# Editing a nanobody against PurS

The target was phosphoribosylformylglycinamidine synthase subunit PurS from Actinomycetota.

Target sequence: MRVVVSITRKDGLSDPEGATTAKALRQLGYPVGEVHFGRTITLEVDAADAAAARAAATDMCTRLLANPVIEDFTVFVSEGEAVR

Starting nanobody, numbered sequentially along the chain: QVQLVESGGGLVQTGGSLRLSCAASGRTFSIKSIGWFRQAPGKEREFVSSIILKIGQTFYANSVKGRFTISRDNAKNTVYLQMNSLKAEDTAVYYCAAIVPRNYVLDVEEDYAYWGQGTQVTVSS

Computed backbone of the complex, before any changes:
């Protein structure tokens, strides 16, 4: 099953890469507001159903894919057809 | 601490369009995602669509992909669901719901802490 993980910085923490990028884009003349950096991870999970895939992906995030001190993550089983 | 109000439901013919709105009030800065679920008579409530408000990333159930579009207006604290090419099986009460907790699953209703009261969508032939 295909899983999409979205990882972003926790609210209230500084985002220096975002702030620097926004400043640079404004200096180039682009009318941007806030810029936020994160990552999307798409992976195939060999699981019996979508619930098992979600549980496995959540565990992967807590143990490896996300830094729990500075990041939040979300999980979505892509295309939904895994269980339909 | 968060209130959600749906609007835009109604009666429409097969092939028609509706736009649903979800207006959020209260402690809206704590909301991480807003999503849509629907419940047809005699069926369990099912996931329709969700958006991660911070980054604008969108997610859809397969049954609506290509026909429905979720979008946001952060200035108005409002999320929209544009529903096109409506079919009889889209008939349901549509609920918007909000996630405030961190580290969540977007297509599982148990992760949504706040719910609207629902708006009826009826698609007739």
């Amino acid at each position: 099953m295909r899983v999409v993980v979205s990882i972003t910085r926790k609210d209230g923490l500084s985002d220096p890469e975002g702030a620097t990028t926004a400043k640079a884009l404004r200096q180039l003349g682009y009318p941007v507001g806030e810029v936020h950096f994160g990552r999307t991870i798409t992976l195939e999970v060999d699981a019996a159903d979508a619930a098992a895939a979600r549980a496995a992906a959540t565990d992967m995030c807590t143990r490896l894919l996300a830094n729990p001190v500075i990041e939040d993550f979300t999980v979505f089983v892509s295309e939904g057809e895994a269980v339909r | 601490q968060v209130q959600l109000v749906e609007s835009g439901g109604g009666l429409v013919q097969t092939g028609g369009s509706l736009r649903l709105s979800c207006a959020a009030s209260g402690r809206t800065f704590s909301i991480k995602s807003i999503g849509w679920f629907r419940q047809a008579p005699g069926k369990e409530r099912e996931f329709v669509s969700s958006i991660i408000l911070k980054i604008g990333q969108t997610f859809y159930a397969n049954s609506v992909k290509g026909r429905f579009t979720i979008s946001r207006d952060n200035a108005k604290n409002t999320v929209y669901l544009q529903m096109n090419s409506l079919k009889a099986e889209d008939t349901a009460v549509y609920y918007c719901a909000a996630i405030v907790p961190r580290n969540y699953v977007l297509d599982v209703e148990e992760d949504y802490a706040y719910w609207g009261q629902g708006t009826q969508v009826t698609v007739s032939s």

The structures and binding outcomes here are all computed predictions, with no affinity measurements behind them.

## Trial 1: F59L/Y104F

The binder's F59, in CDR2, lay against target V4 and F76. Its Y104, in CDR3, rested on target T74 and made a backbone-to-backbone hydrogen bond with V75. Compared with the starting design, F59L/Y104F produced looser predicted binding. The complex could not be modelled reliably, so there were no new contacts to interpret, and neither edit could be blamed individually.

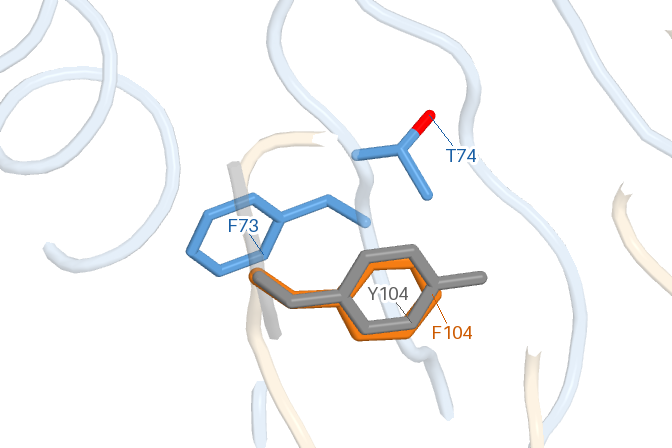
Y104F beside target F73 and T74, with the old side chain in gray, the new one in orange and target residues in blue. Throughout, dashed lines are the polar contacts of just the one model drawn; the description keeps to bonds found in a majority of the models.

## Trial 2: F59W

This edit put a larger ring system where the binder's F59 met target V4 and F76. F59W left the nanobody a weaker binder in the prediction. No trustworthy placement emerged, though tryptophan may simply have been too bulky for that hydrophobic patch.

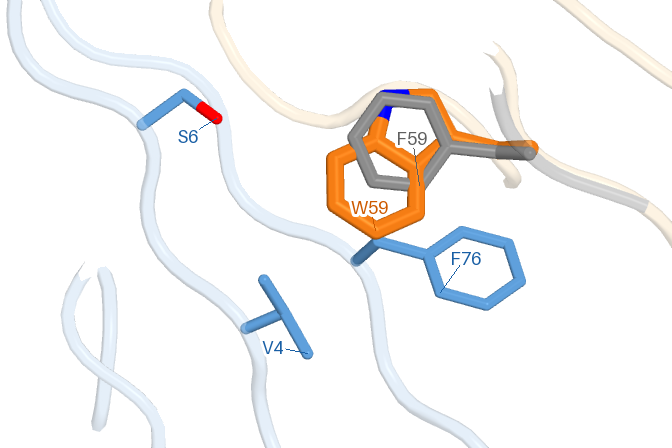
F59W with target V4, S6 and F76.

## Trial 3: I52N

The binder's I52, in CDR2, sat against target T74. Bearing I52N, the nanobody was predicted to bind less strongly. Its position on the target became uncertain. A polar amide was probably a poor substitute for a hydrocarbon side chain that could cover threonine's methyl group.

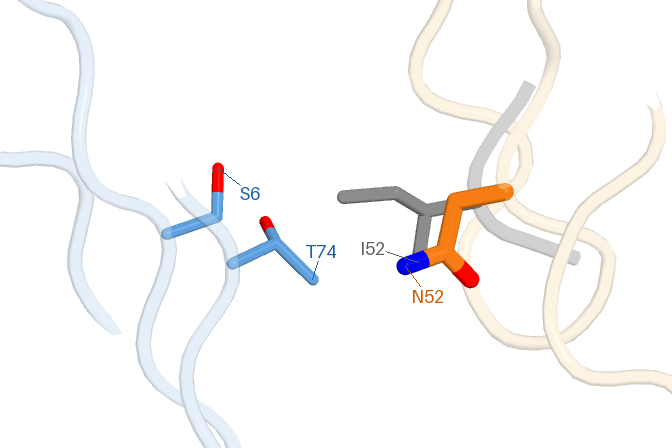
I52N with target S6 and T74.

## Trial 4: F59Y

Here a hydroxyl was added to the binder ring that contacted target V4 and F76. Relative to the starting design, F59Y gave looser predicted binding. The model offered no dependable arrangement, but burying a hydroxyl in nonpolar surroundings would be a plausible cost.

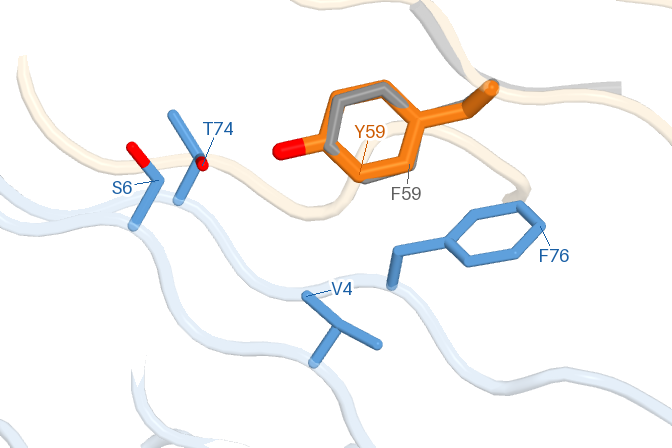
F59Y with target V4, S6, T74 and F76.

## Trial 5: I55Q

The binder's I55, in CDR2, leaned on target T8. I55Q left the nanobody an about equally good binder by prediction, and was not kept. Glutamine only grazed target S6 and T8, which suggested that the original hydrophobic contact contributed little.

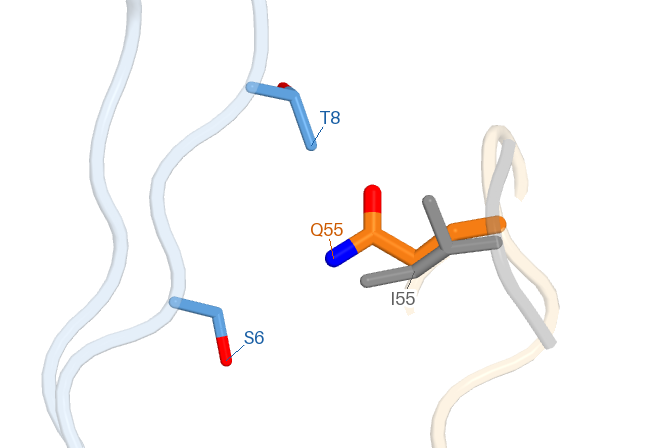
I55Q with target S6 and T8.

## Trial 6: Q57L

The binder's Q57, also in CDR2, hydrogen-bonded to target S6. With Q57L, the nanobody was expected to bind with essentially unchanged strength, so the starting design remained the current lead. Leucine lost the bond and just brushed target S6 and T40. That bond may have been worth little more than one to water.

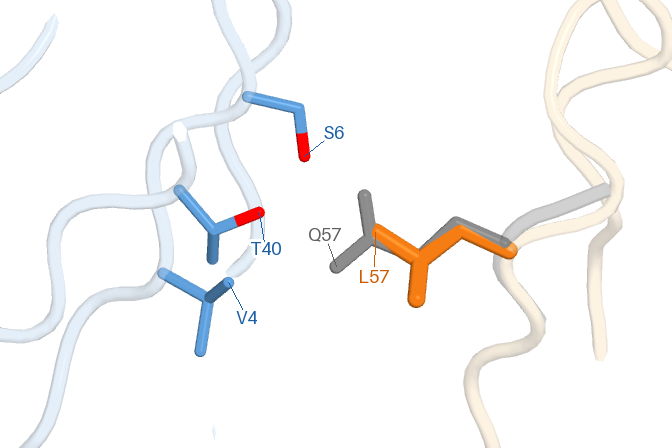
Q57L with target V4, S6 and T40.

## Trial 7: R102K

The binder's R102, in CDR3, lay against target D72, but also close to the positive charge of target K10. R102K produced tighter predicted binding than the starting design and became the current lead. The lysine made no persistent contact with the target. Since it was still positive, any relief probably came from holding that charge away from K10.

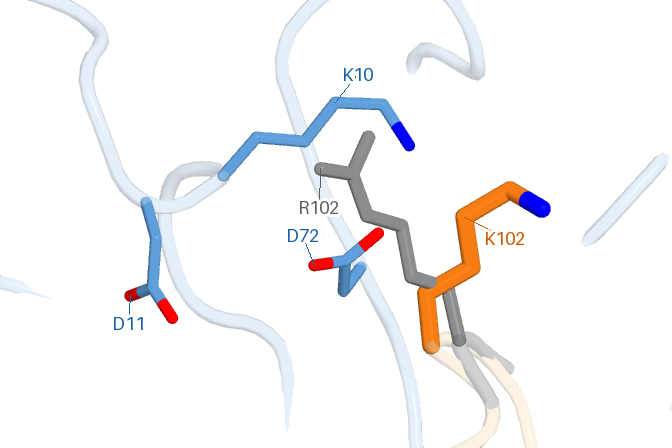
R102K with target K10, D11 and D72.

## Trial 8: F59Y

Tyrosine was tried again, now alongside K102, where the binder's F59 still touched target V4 and F76. F59Y left the nanobody a weaker predicted binder than the current lead. This time the ring could be placed, and it met the same target residues. The contacts therefore did not explain the loss, although the cost of stripping water from the hydroxyl would fit both tyrosine results.

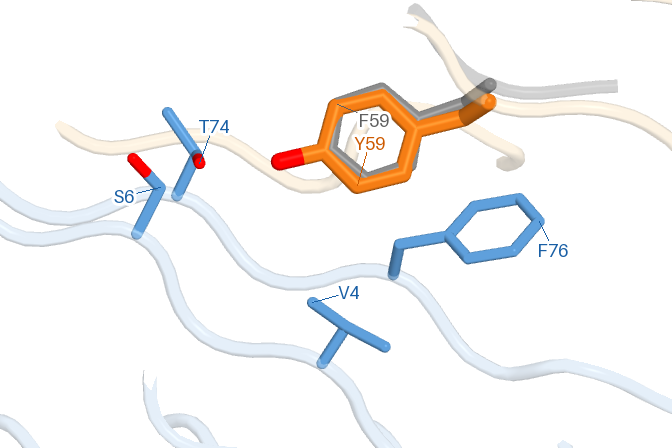
F59Y with target V4, S6, T74 and F76.

## Trial 9: L106I

The binder's L106, in CDR3, nestled against target T74 and F76 while its backbone hydrogen-bonded with that of V75. Bearing L106I, the nanobody was predicted to bind more strongly, and the edit joined R102K in the current lead. Isoleucine kept those contacts, and the binder's Y104 gained a hydrogen bond to target T74. Beta-branched residues favor an extended backbone, so isoleucine may have steadied CDR3 along the target strand.

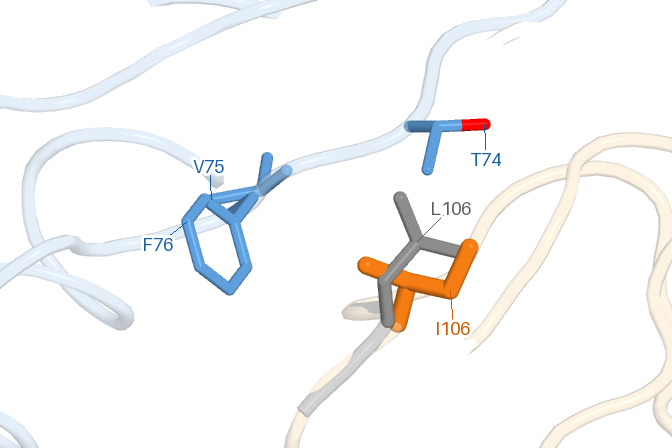
L106I with target T74, V75 and F76.

## Trial 10: Y104L

By now the binder's Y104 paired its backbone with target F73 and V75, and both rested on and hydrogen-bonded to T74. Against the current lead, Y104L produced much looser predicted binding. No reliable complex was obtained. Leucine has neither a flat ring nor a polar group, and either loss might have mattered.

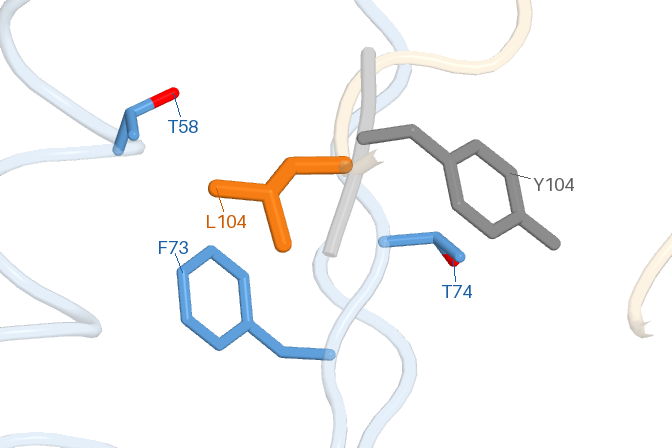
Y104L with target T58, F73 and T74.

## Trial 11: Y104H

This edit put a smaller polar ring in place of the binder's Y104, which contacted target F73, T74 and V75. Y104H made the nanobody a stronger predicted binder and was added to the current lead.

Histidine lay against target F73, hydrogen-bonded to its backbone and kept the V75 pairing, while the binder's N103 lost its F73 contacts. The binder's K32, in CDR1, moved its salt bridge from target D11 to D72 and also reached the F73 backbone. A compact ring may have fitted better, though the rearrangement could also have contributed.

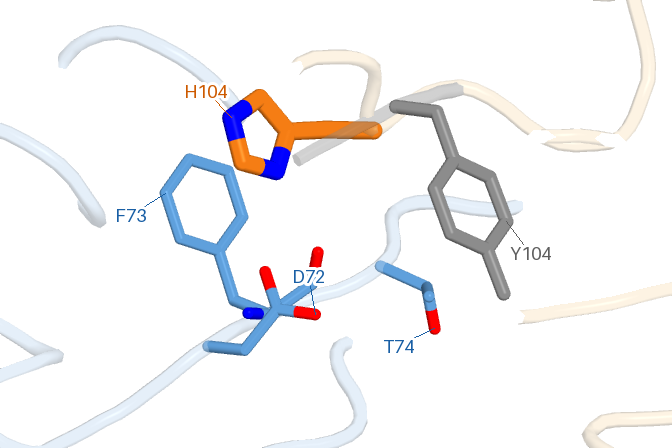
Y104H with target D72, F73 and T74.

## Trial 12: I52V/I106Q

Both binder isoleucines touched target T74, and I106 also met F76 and paired with the V75 backbone. Carrying I52V/I106Q, the nanobody was predicted to bind far less strongly than the current lead.

The shorter V52 hardly reached T74. Q106 kept the old contacts and added a hydrogen bond to T74, while the binder's K32 lost contacts with target D72, F73 and T74. Thinner hydrophobic cover around T74 was a likely cause, but the two edits could not be separated.

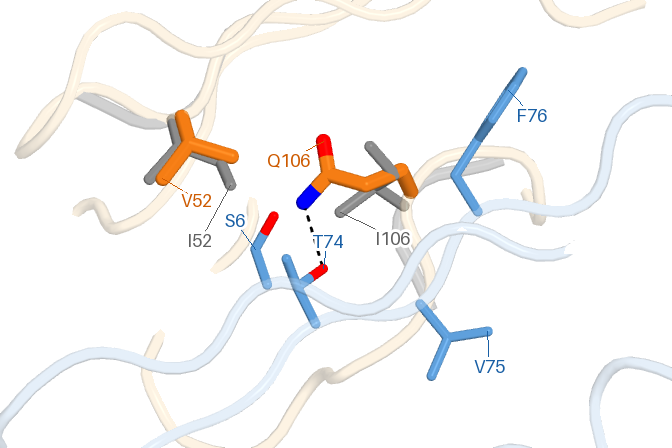
I52V/I106Q with target S6, T74, V75 and F76.

## Trial 13: D107E

The binder's D107, in CDR3, formed a salt bridge with target R54, lay against R54 and F76, and hydrogen-bonded to the V77 backbone. D107E gave predicted binding about equivalent to the current lead's and was not adopted. Glutamate preserved these interactions, so either acid seemed able to reach R54. The binder's N103 and H104 gained contacts with target F73 while K32 lost some along that strand, perhaps an even trade.

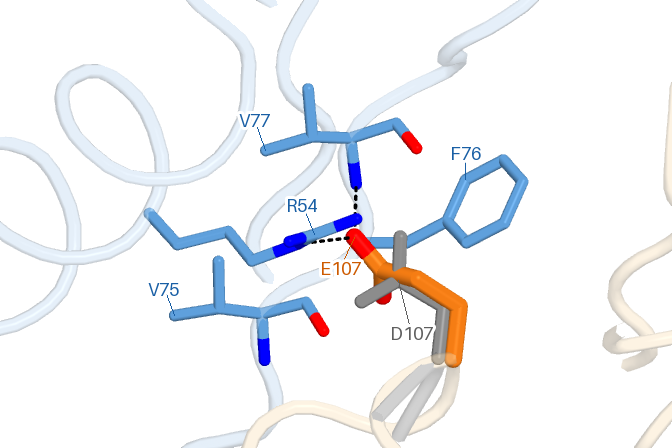
D107E with target R54, V75, F76 and V77.

## Trial 14: E109P

The binder's E109, in CDR3, had no lasting contact with the target. E109P left the nanobody about as good a binder in the prediction, and the current lead stood. Proline made no stable contact either, and the loop apparently tolerated its rigidity.

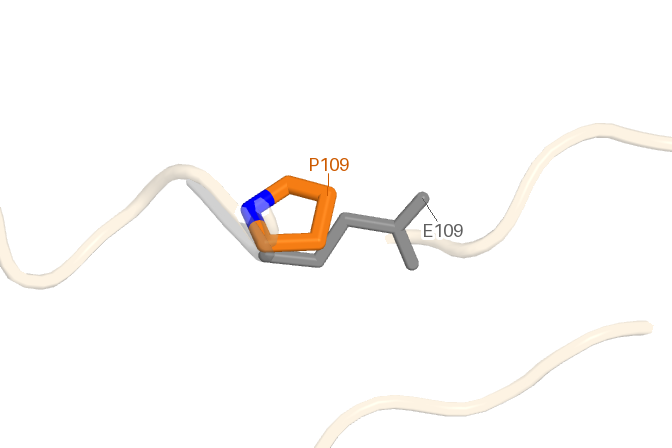
E109P, with no target residue near enough to draw.

## Trial 15: F29R

The binder's F29, in CDR1, only skimmed target D11. Bearing F29R, the nanobody was expected to bind with much the same strength, and the edit was dropped. Arginine's contact with D11 was just as marginal, so the opposite charges probably never met closely enough to help.

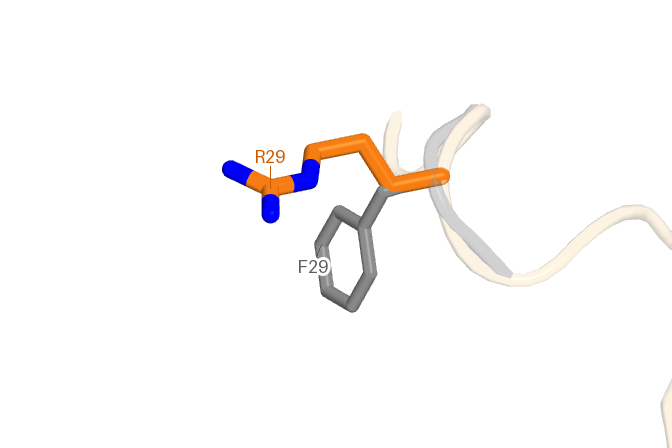
F29R, with no target residue near enough to draw.

## Trial 16: H104Q

The binder's H104 lay against target F73, hydrogen-bonded to its backbone and paired with V75. Compared with the current lead, H104Q produced far looser predicted binding.

Glutamine retained only the V75 pairing. The binder's K32 lost close contact with target D72 and T74, and its D107 eased off target R54 and approached the like-charged E79. Binder N62 gained a hydrogen bond to the E79 backbone. With both leucine and glutamine faring badly, a flat ring looked more important at 104 than greasiness or polarity alone.

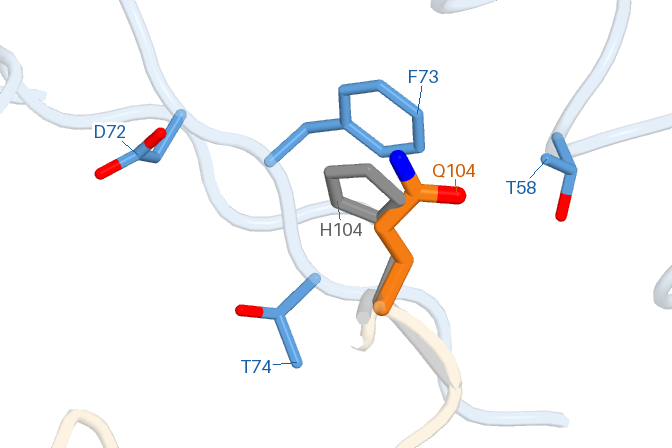
H104Q with target T58, D72, F73 and T74.

## Trial 17: P101R/D107E

The binder's P101, in CDR3, made only glancing contact with target D72, while its D107 engaged target R54, F76 and V77. P101R/D107E left the nanobody a stronger predicted binder, and it became the current lead.

R101 found no steady partner, while E107 kept the acid's interactions and also settled against V77. The binder's K32 returned from target D72 to D11, K102 came to rest on D72, and N103 regained the F73 backbone. Because D107E alone had been neutral, the gain seemed to need P101R, perhaps through a change in loop shape. P101R was never tried alone, so both edits may have been required.

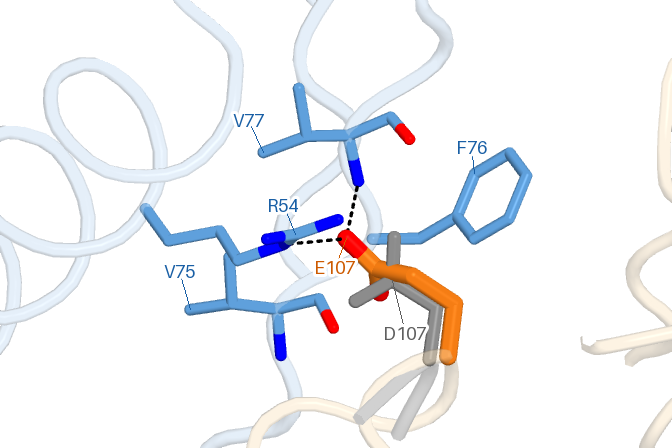
D107E with target R54, V75, F76 and V77.

## The resulting design

The best design overall carried P101R/R102K/Y104H/L106I/D107E, all in CDR3. It was predicted to bind far better than the start, with a confidently modelled interface.

Its sequence: QVQLVESGGGLVQTGGSLRLSCAASGRTFSIKSIGWFRQAPGKEREFVSSIILKIGQTFYANSVKGRFTISRDNAKNTVYLQMNSLKAEDTAVYYCAAIVRKNHVIEVEEDYAYWGQGTQVTVSS

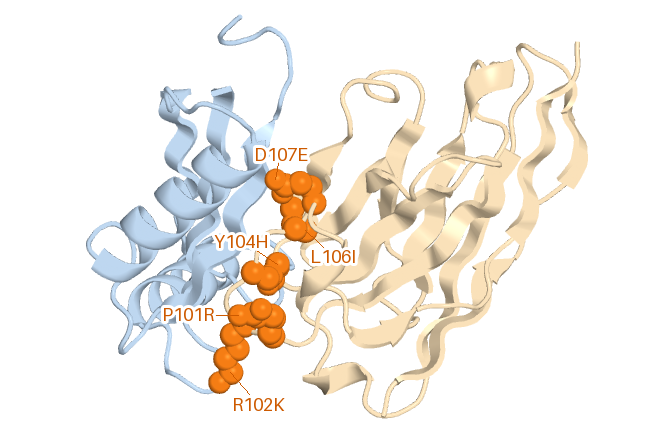
The whole complex, with the target in pale blue, the binder in pale orange and side chains that differ from the start as orange spheres.

## What the predictions favored against PurS

The predictions favored a CDR3 running along target F73 to V77, held by backbone hydrogen bonds from binder positions 104 and 106. Position 104 did best with a flat polar ring, histidine ahead of tyrosine. Position 106 preferred isoleucine to leucine against target T74 and F76. An acid at binder 107 paired with target R54, which binder V105 and V108 also touched. At binder 102, near target K10, lysine did better than arginine, and arginine at 101 helped in combination with E107.

Beside that strand, the models preferred phenylalanine at binder 59 against target V4 and F76, and isoleucine at 52 against T74. Binder F47 also covered target F76, and K32 and K54 formed salt bridges with target D11, though none of these three was varied. Binder positions 29, 55, 57 and 109 each tolerated the one replacement tried.

The predictions argued against leucine or glutamine at 104, tyrosine or tryptophan at 59, asparagine at 52, and the paired edits F59L/Y104F and I52V/I106Q.